Scientist: The target is the Na+-translocating membrane potential-generating system MpsC domain-containing protein from Cyanophyceae.

Target sequence: MSDNSEINTYPTAGQLERTLAQNIKALYREWFGSQPSQVDCHLLGNKIVILVKDVITPIEQLLLTTESFDLLVQIREVIDQVIRPKLQQLVEEISQVEVIKCLYNTALEYSYVGAILLLANPPTIRPTSKLGQNKD

Starting minibinder: MEDEDEELYERIMEELEDMDPEEAMEEVLSELKSAFARLAYYAERGEEDEESEEEIRYLIRQIRVLADILEELEEAAEEEQ

Computed backbone of the complex, before any changes:
Amino acid sequence: MSDNSEINTYPTAGQLERTLAQNIKALYREWFGSQPSQVDCHLLGNKIVILVKDVITPIEQLLLTTESFDLLVQIREVIDQVIRPKLQQLVEEISQVEVIKCLYNTALEYSYVGAILLLANPPTIRPTSKLGQNKD
Amino acid sequence: MEDEDEELYERIMEELEDMDPEEAMEEVLSELKSAFARLAYYAERGEEDEESEEEIRYLIRQIRVLADILEELEEAAEEEQ
């Protein structure tokens, strides 16, 4: 099954998913000084599903312990305000496709963020079963 | 009566008005990251005295104001494009 695909600069689906997960972990480290224990990204046609585990930051844990719930609500709102647009930006940069809708939810009691990003089109991905053709 | 957020917003905006838009954006991002780093410092120490609580409240206010300013700067940059 010979294929004349010459798009060697596009990622495979797996590469796209791993690159996005790595960048999301780096985003958390950069902004909050800690990273989630696990980030799973799944490309499903024209959708990307992102699951982030252990999103509670150390300051939020302190505020929970001291029962400073008004401050906890305020800091989580700002954290999500910072993260949500940057998550969308990462997806657009890595997938090379516009995000037309982002569903984002934080389940703080489970230390979890779930997001589903609807893309304008499926991303262009490189097939994984063919010998690549490289042009100089 | 103006709340403390508005006073902080106006003070930060006055400082930024002497910068070009790119410098202002970089400064706000740097201040945001620094404020988050300081919050992490307090969380790691676990101190619960009144002085630490007051500083945590100030930092959260600062972060909230800076995040709003960042959104405004990003919107302004998009309109100039």

All structures and binding outcomes here are computed, not measured.

The first mutant is K33R, in the binder's second helix. Lys33 lies against target Glu30 and Trp31 and forms a salt bridge with that glutamate. Is binding weaker or stronger?

Colleague: Weaker, by prediction, so we keep the starting design. The mutant cannot be placed reliably on the target. Arginine preserves the positive charge, and there are no trustworthy contacts to explain the decline.

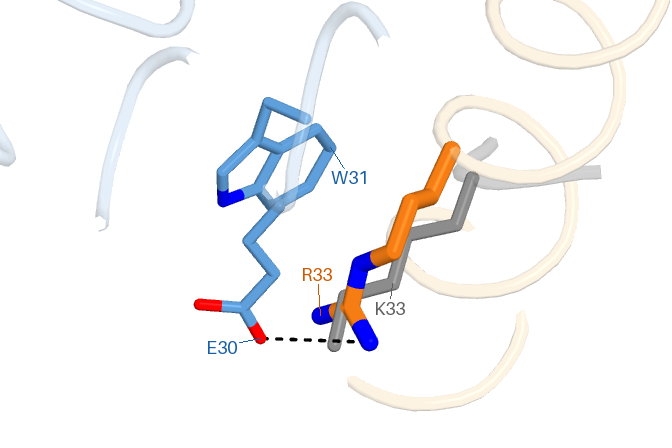
K33R beside target Glu30 and Trp31, with the old side chain gray, the new one orange and target residues blue. Only one of the repeated predictions is pictured each time, with dashes for its possible hydrogen bonds; the description keeps to bonds found in a majority of the models.

Scientist: Binder Glu48 sits in a loop and has no consistent contact with the target. Does E48F make the binder stick better?

Colleague: Yes, predicted binding improves greatly, and this becomes the best design so far. Phe48 settles against target Leu63, Thr66, Ser68 and Leu71, while binder Ala67 picks up target Gln81. The ring probably buries a partly nonpolar patch that a charged glutamate, which prefers water, left uncovered.

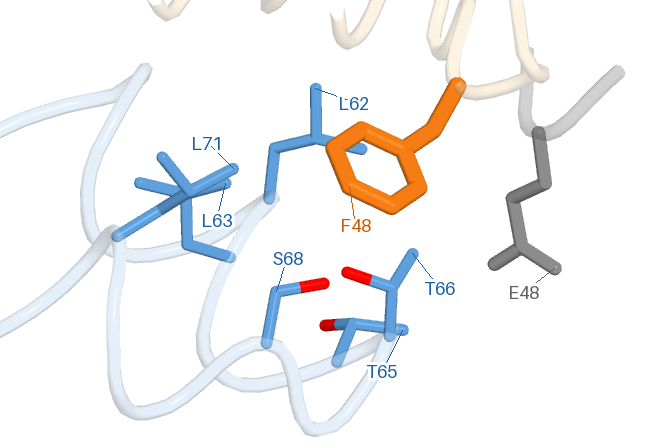
E48F with target Leu62, Leu63, Thr65, Thr66, Ser68 and Leu71.

Scientist: Leu39, in the binder's second helix, touches target Ile59 and Ile75. Is L39P harmful or helpful?

Colleague: Very harmful, the prediction suggests, so Leu39 stays. Proline touches the same isoleucines, and binder Ile56 gains target Ile59, so the contacts do not explain it. The likely trouble is the backbone: proline lacks the amide hydrogen needed for helical hydrogen bonding.

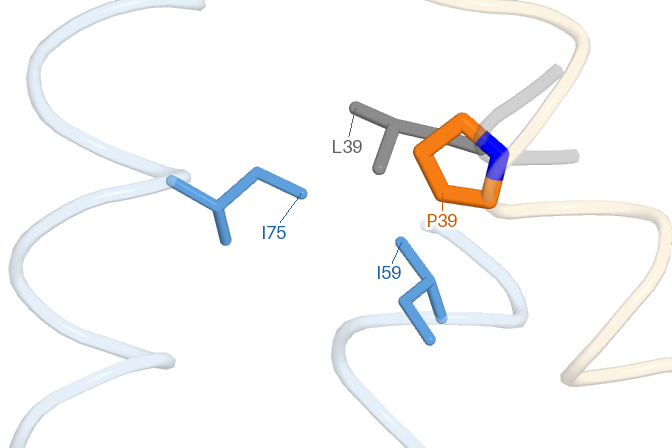
L39P with target Ile59 and Ile75.

Scientist: In the binder's third helix, Ile60 rests on target Gln74, Ile75 and Val78. Would I60A hold the target more firmly?

Colleague: Yes, more firmly as modelled, and I60A joins E48F in the best design so far. Ala60 only grazes target Ile75 and Val78. Binder Ile56 now reaches target Leu71, while binder Arg64 loses its packing against target Val78. A smaller side chain may let the surrounding surfaces fit together more comfortably.

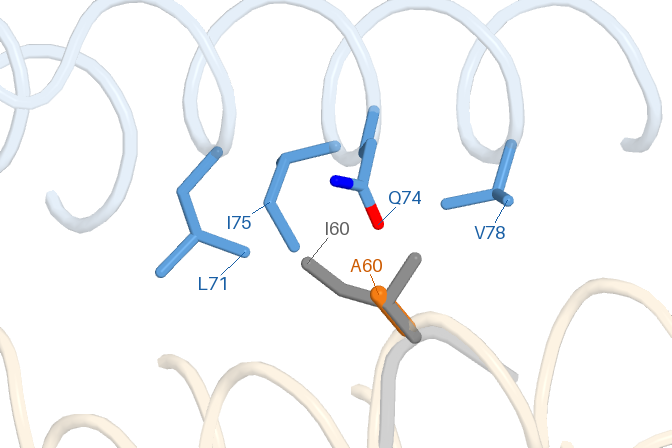
I60A with target Leu71, Gln74, Ile75 and Val78.

Scientist: Binder Phe36, in the second helix, contacts target Trp31, Phe32, Ile79 and Val82. The binder's loop residue Asp49 has no regular partner, and its third-helix Ile63 meets target Val78. Is F36L/D49S/I63M a gain, a loss or a wash?

Colleague: A predicted wash, and the mutant is set aside. Leu36 retains only target Trp31 and Phe32, Ser49 remains unengaged, and Met63 meets target Val78. Binder Glu71 gains a hydrogen bond to target Gln81. Gains and losses might cancel, but the edits cannot be judged separately.

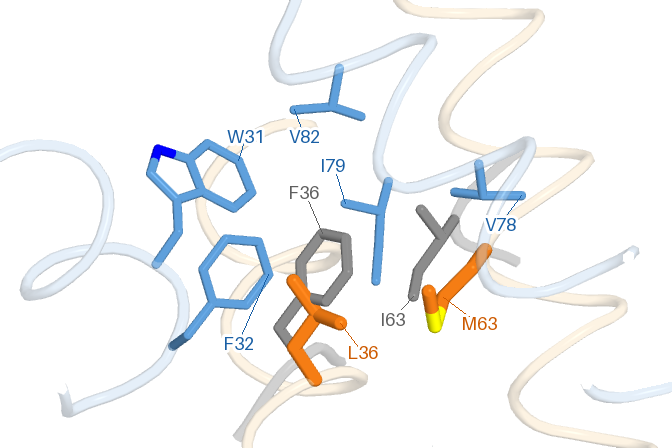
F36L/I63M with target Trp31, Phe32, Val78, Ile79 and Val82.

Scientist: In the binder's second helix, Leu29 leans on target Trp31, and Lys33 on target Glu30 and Trp31. Binder Ile63 touches target Val78. Can L29Q/K33R/I63M be regarded as beneficial?

Colleague: Yes, it is predicted to be beneficial, and all three edits enter the best design so far. Gln29 keeps target Trp31 and adds a hydrogen bond to target Lys86. Arg33 preserves lysine's packing and salt bridge, and Met63 still meets target Val78. Binder Glu71 and the backbone of binder Ala67 gain hydrogen bonds to target Gln81, while binder Phe36 trades target Val82 for Val78.

The added hydrogen bonds may help, but no single edit can take the credit. K33R alone fared worse in the starting design, so its effect may depend on context or be outweighed here.

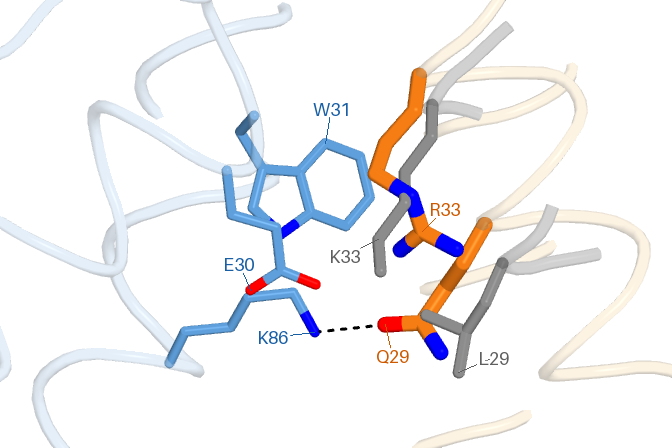
L29Q/K33R with target Glu30, Trp31 and Lys86.

Scientist: Binder Leu39 now rests on target Ile59. Is binding weaker or stronger with L39A?

Colleague: Neither, as computed, so leucine stays. Alanine still touches target Ile59. Binder Ile56 switches from target Leu71 to Ile59, and binder Ala60 and Met63 gain target Ile75. Binder Phe36 loses target Trp31, and binder Ala43 loses target Ile59. The interface seems able to repack around a smaller residue.

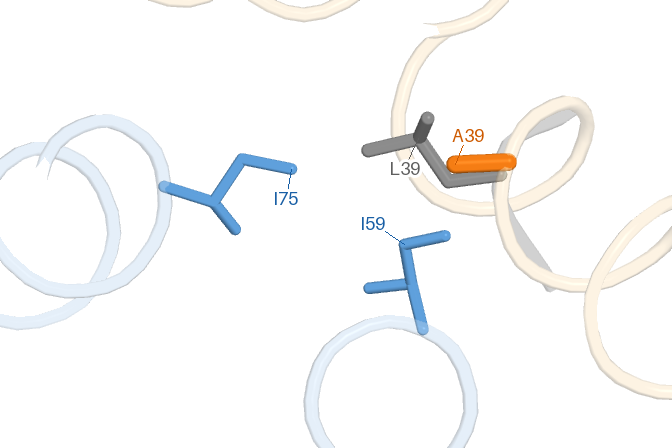
L39A with target Ile59 and Ile75.

Scientist: Ala40, in the binder's second helix, makes no lasting target contact. Does A40N improve binding?

Colleague: No, predicted binding stays roughly where it was, and Ala40 remains. Asn40 forms a hydrogen bond to the backbone of target Phe32, which may only repay the cost of taking those polar groups out of water.

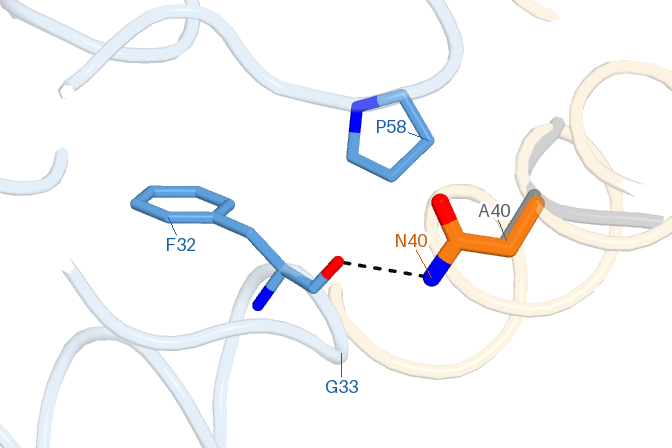
A40N with target Phe32, Gly33 and Pro58.

Scientist: Binder Pro21, early in the second helix, has no steady partner on the target. Does P21L harm or help?

Colleague: Neither, going by the prediction, and it is not kept. Leu21 finds no partner either, probably because it lies too far from the interface.

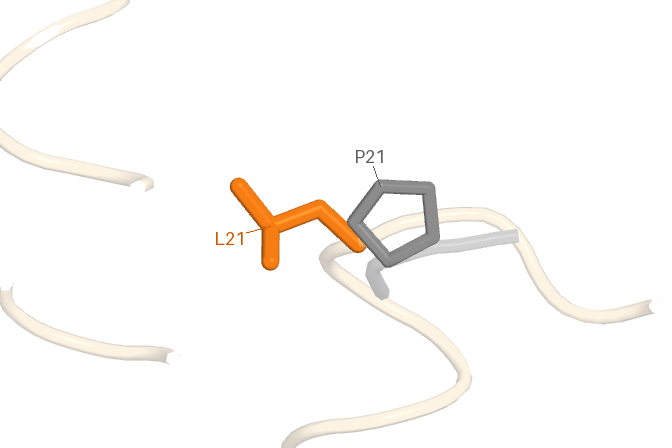
P21L, with no target residue near enough to be drawn.

Scientist: The binder's loop residue Glu47 just brushes target Leu62. Would E47T give a firmer hold?

Colleague: No, the expected hold is about as firm as before, so Glu47 stays. Threonine brushes the same leucine, and such a marginal contact probably contributes little with either side chain.

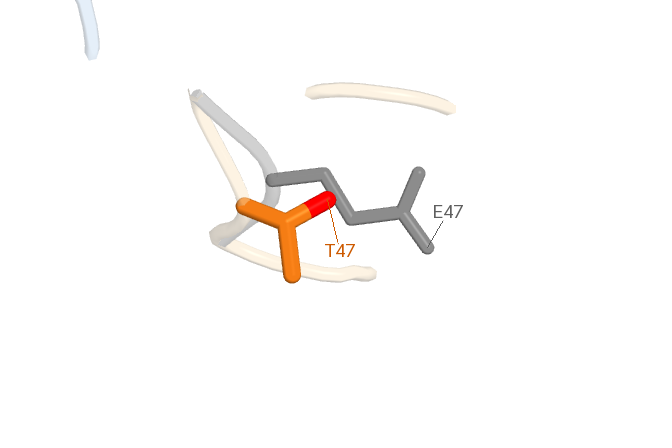
E47T, with no target residue close enough to be shown.

Scientist: Take L39W, where the binder's leucine touches target Ile59. Gain, loss or wash?

Colleague: A large predicted loss, so we keep leucine. Trp39 reaches target Ile59 and Ile75, but binder Phe36 loses target Val78, and binder Ala67 loses its backbone hydrogen bond to target Gln81. The bulky indole may act as a wedge, disturbing contacts farther along.

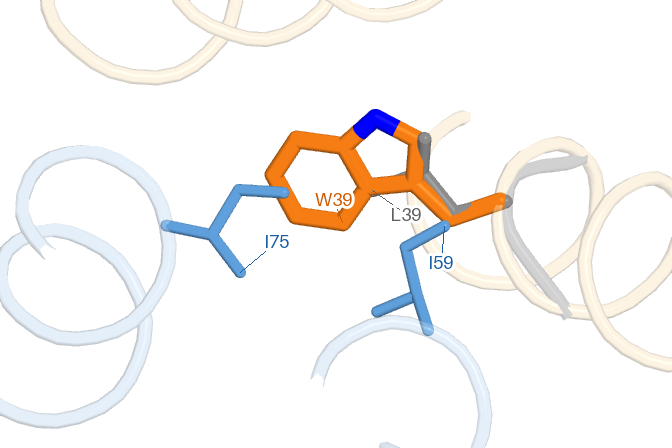
L39W with target Ile59 and Ile75.

Scientist: Binder Phe48 now covers target Leu62, Leu63, Thr66, Ser68 and Leu71. Does F48M benefit engagement of the target?

Colleague: No, it is computed to be inconsequential, and Phe48 stays. Met48 contacts only target Leu63 and Thr66. That suggests nonpolar cover of this part of the patch matters more than having an aromatic ring.

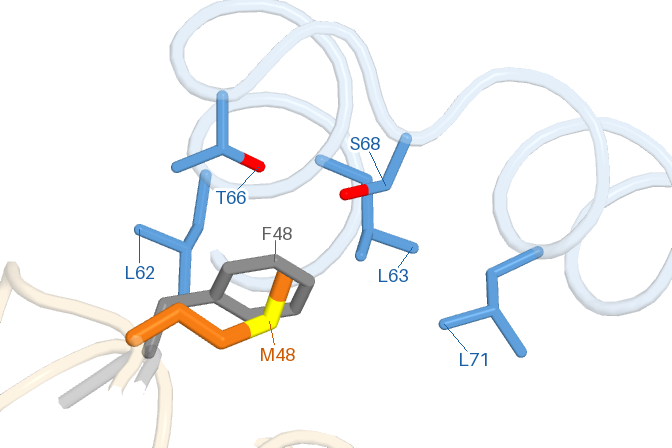
F48M with target Leu62, Leu63, Thr66, Ser68 and Leu71.

Scientist: L39Y puts tyrosine where binder Leu39 meets target Ile59. Weaker or stronger?

Colleague: Weaker in the prediction, though less severely than with tryptophan, and it is dropped. Tyr39 touches target Ile59 and Ile75, while binder Ala43 loses target Ile59. Again, a large ring seems to crowd a site where leucine or alanine fits.

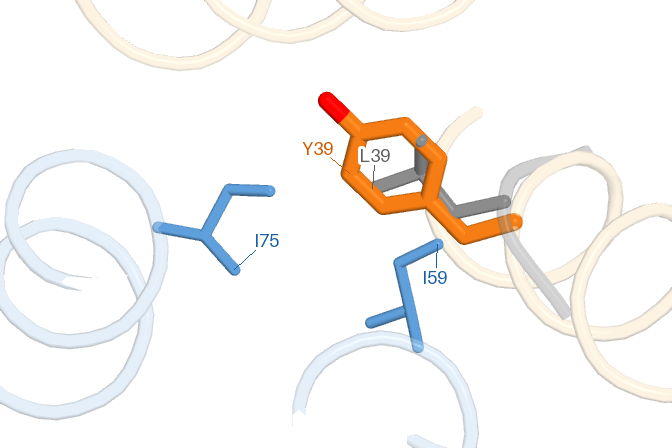
L39Y with target Ile59 and Ile75.

Scientist: Binder Ala60 now only skims target Leu71, Gln74 and Ile75. Does A60F make the binder stick better?

Colleague: No, it makes predicted binding far worse, so alanine stays. Phe60 presses against target Leu63, Leu71 and Ile75, and binder Met63 gains target Ile75. However, binder Phe36 loses target Val78, and binder Ile56 loses target Leu71. Together with I60A, this suggests that bulk here keeps other residues from seating well.

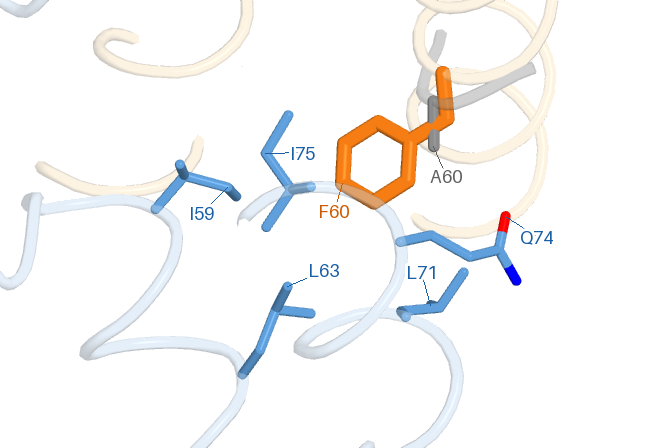
A60F with target Ile59, Leu63, Leu71, Gln74 and Ile75.

Scientist: Binder Leu39 touches target Ile59, and binder Ala60 has those same light contacts. Glu74, in the binder's third helix, rests on target Pro85 and forms a salt bridge with target Lys86. Is L39A/A60E/E74M harmful or helpful?

Colleague: Very harmful as modelled, and none of it is kept. Ala39 retains target Ile59. Glu60 lies against target Leu63 and Leu71 and hydrogen-bonds to target Thr66 and Ser68. Met74 gives up its old partners for target Gln81. Binder Ala43 loses target Ile59, and binder Phe48 and Ile56 lose target Leu71.

L39A alone was neutral, so suspicion falls on placing a charge among leucines, removing the salt bridge, or both.

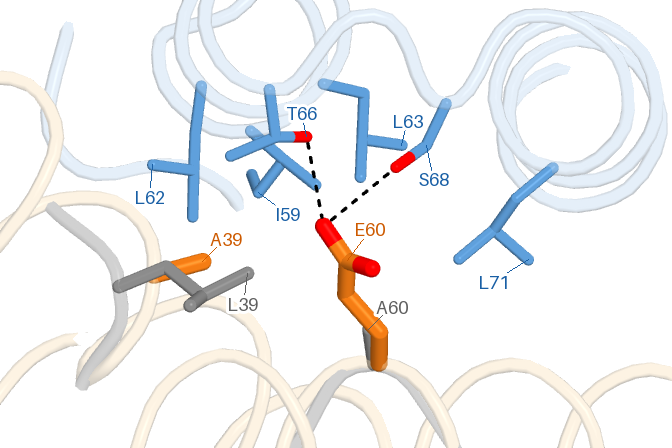
L39A/A60E, with the old binder laid onto the new pose, beside target Ile59, Leu62, Leu63, Thr66, Ser68 and Leu71.

Scientist: Glu71, in the binder's third helix, hydrogen-bonds to target Gln81. Would the binder hold on more firmly with E71D?

Colleague: No, about as firmly by prediction, so Glu71 remains. Asp71 keeps the bond and also nestles against that glutamine, while binder Glu74 loses target Pro85. Either length of acidic side chain seems adequate.

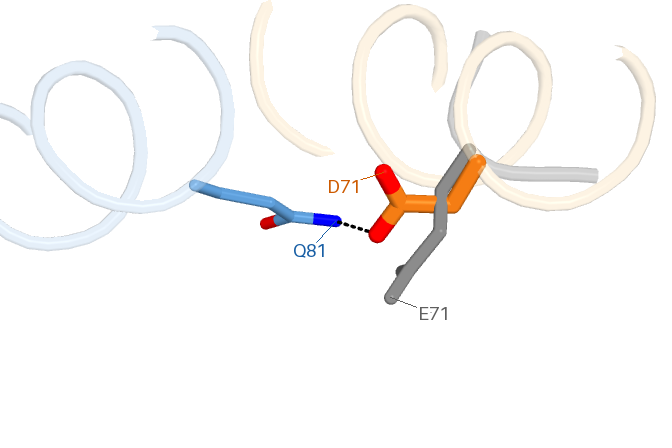
E71D with target Gln81.

Scientist: Binder Phe36 contacts target Trp31, Phe32, Val78 and Ile79, and binder Leu39 meets target Ile59. Arg64, in the binder's third helix, grazes target Val78. Gain, loss or wash for F36M/L39M/R64Y?

Colleague: A computed loss, so the best design so far is unchanged. Met36 keeps only target Phe32, Met39 touches target Ile59 and Ile75, and Tyr64 skims target Gln74 and Val78. Binder Ile56 shifts from target Leu71 to Ile59, binder Phe48 also loses target Leu71, and binder Ala67 stops packing against target Gln81. Thinner packing at binder position 36 could contribute, but that edit is not isolated.

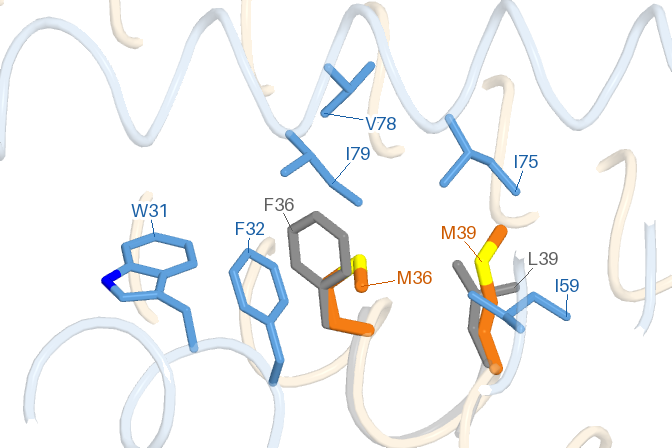
F36M/L39M with target Trp31, Phe32, Ile59, Ile75, Val78 and Ile79.

Scientist: Asp68, in the binder's third helix, hydrogen-bonds to target Gln81. Can D68E be counted as beneficial?

Colleague: No, its predicted effect is negligible, and Asp68 stays. Glu68 hardly reaches that glutamine, but binder Arg64 gains a hydrogen bond to target Gln74. One polar contact may make up for the other.

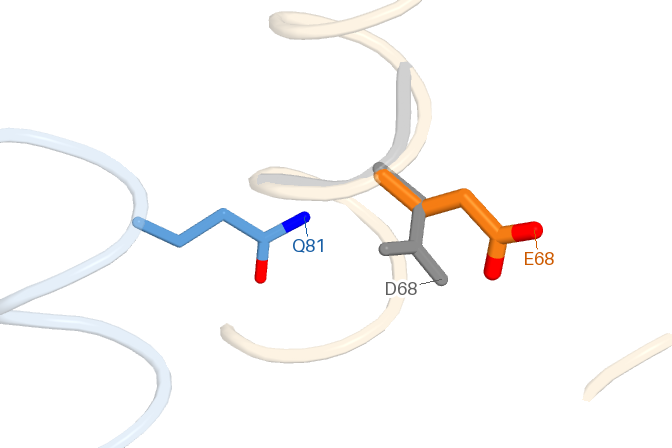
D68E with target Gln81.

Scientist: Binder Gln29 leans on target Trp31 and hydrogen-bonds to target Lys86. Binder Phe48 covers target Leu62, Leu63, Thr66, Ser68 and Leu71, and binder Met63 meets target Val78. Weaker or stronger with Q29G/F48Q/M63F?

Colleague: Far weaker, by prediction, and the mutant is discarded. Gly29 loses the hydrogen bond and scarcely touches target Trp31, Gln48 keeps only target Thr66, and Phe63 reaches target Phe32, Val78 and Ile79. Binder Phe36 swaps target Trp31 and Val78 for Thr57 and Ile59, binder Leu32 gains target Val82, and binder Ile56 loses target Leu71.

Glycine may loosen the helix, glutamine may cover the leucine patch poorly, and the new ring may displace binder Phe36. These effects cannot be separated.

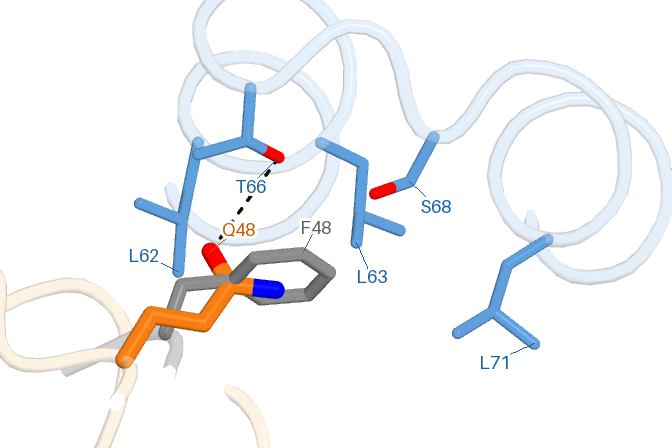
F48Q with target Leu62, Leu63, Thr66, Ser68 and Leu71.

Scientist: Which design is best overall?

Colleague: The one carrying L29Q/K33R/E48F/I60A/I63M. It is predicted to bind far better than the start, and its interface is modelled with confidence.

Final sequence: MEDEDEELYERIMEELEDMDPEEAMEEVQSELRSAFARLAYYAERGEFDEESEEEIRYLARQMRVLADILEELEEAAEEEQ

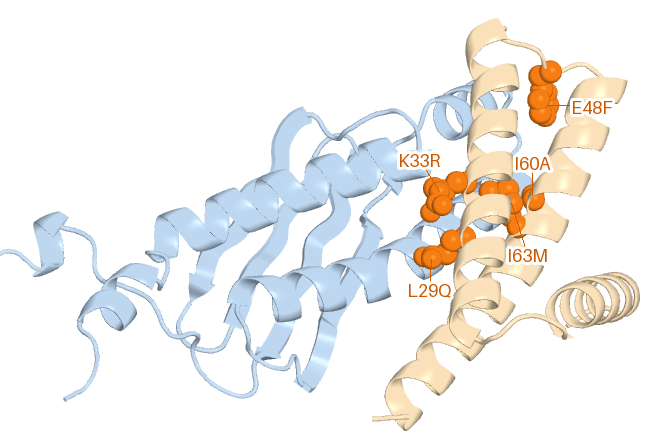
The whole final complex, with the target pale blue, the binder pale orange and side chains that differ from the start as orange spheres.

Scientist: What does this target want from a binder?

Colleague: The predictions favor a sizeable nonpolar side chain at binder position 48, over the patch around target Leu63 and Thr66. Phenylalanine gives the largest gain, and methionine does about as well. They also favor a small residue at binder position 60, and leucine or alanine at 39, facing target Ile59. Binder Phe36 spans target Trp31, Phe32, Val78 and Ile79, although no mutant isolates its contribution. Binder Leu32, Ala43, Ile56 and Met63 complete the nonpolar face.

Around that face, the favored design has complementary polar groups. Binder Arg33 and Arg57 pair with target Glu30 and Asp70, respectively, and binder Gln29 and Glu74 engage target Lys86. Binder Asp68, Glu71 and the Ala67 backbone hydrogen-bond to target Gln81. Swapping one acid for the other at binder position 68 or 71 changes little.

The predictions argue against proline or large rings at binder position 39 and against bulk at 60. Less certainly, since the evidence comes from combined edits, they discourage a charge at binder position 60, a polar residue at 48, glycine at 29 and loss of the acid at 74. A side chain that touches more of the target can still lower predicted binding, probably by unsettling the contacts around it.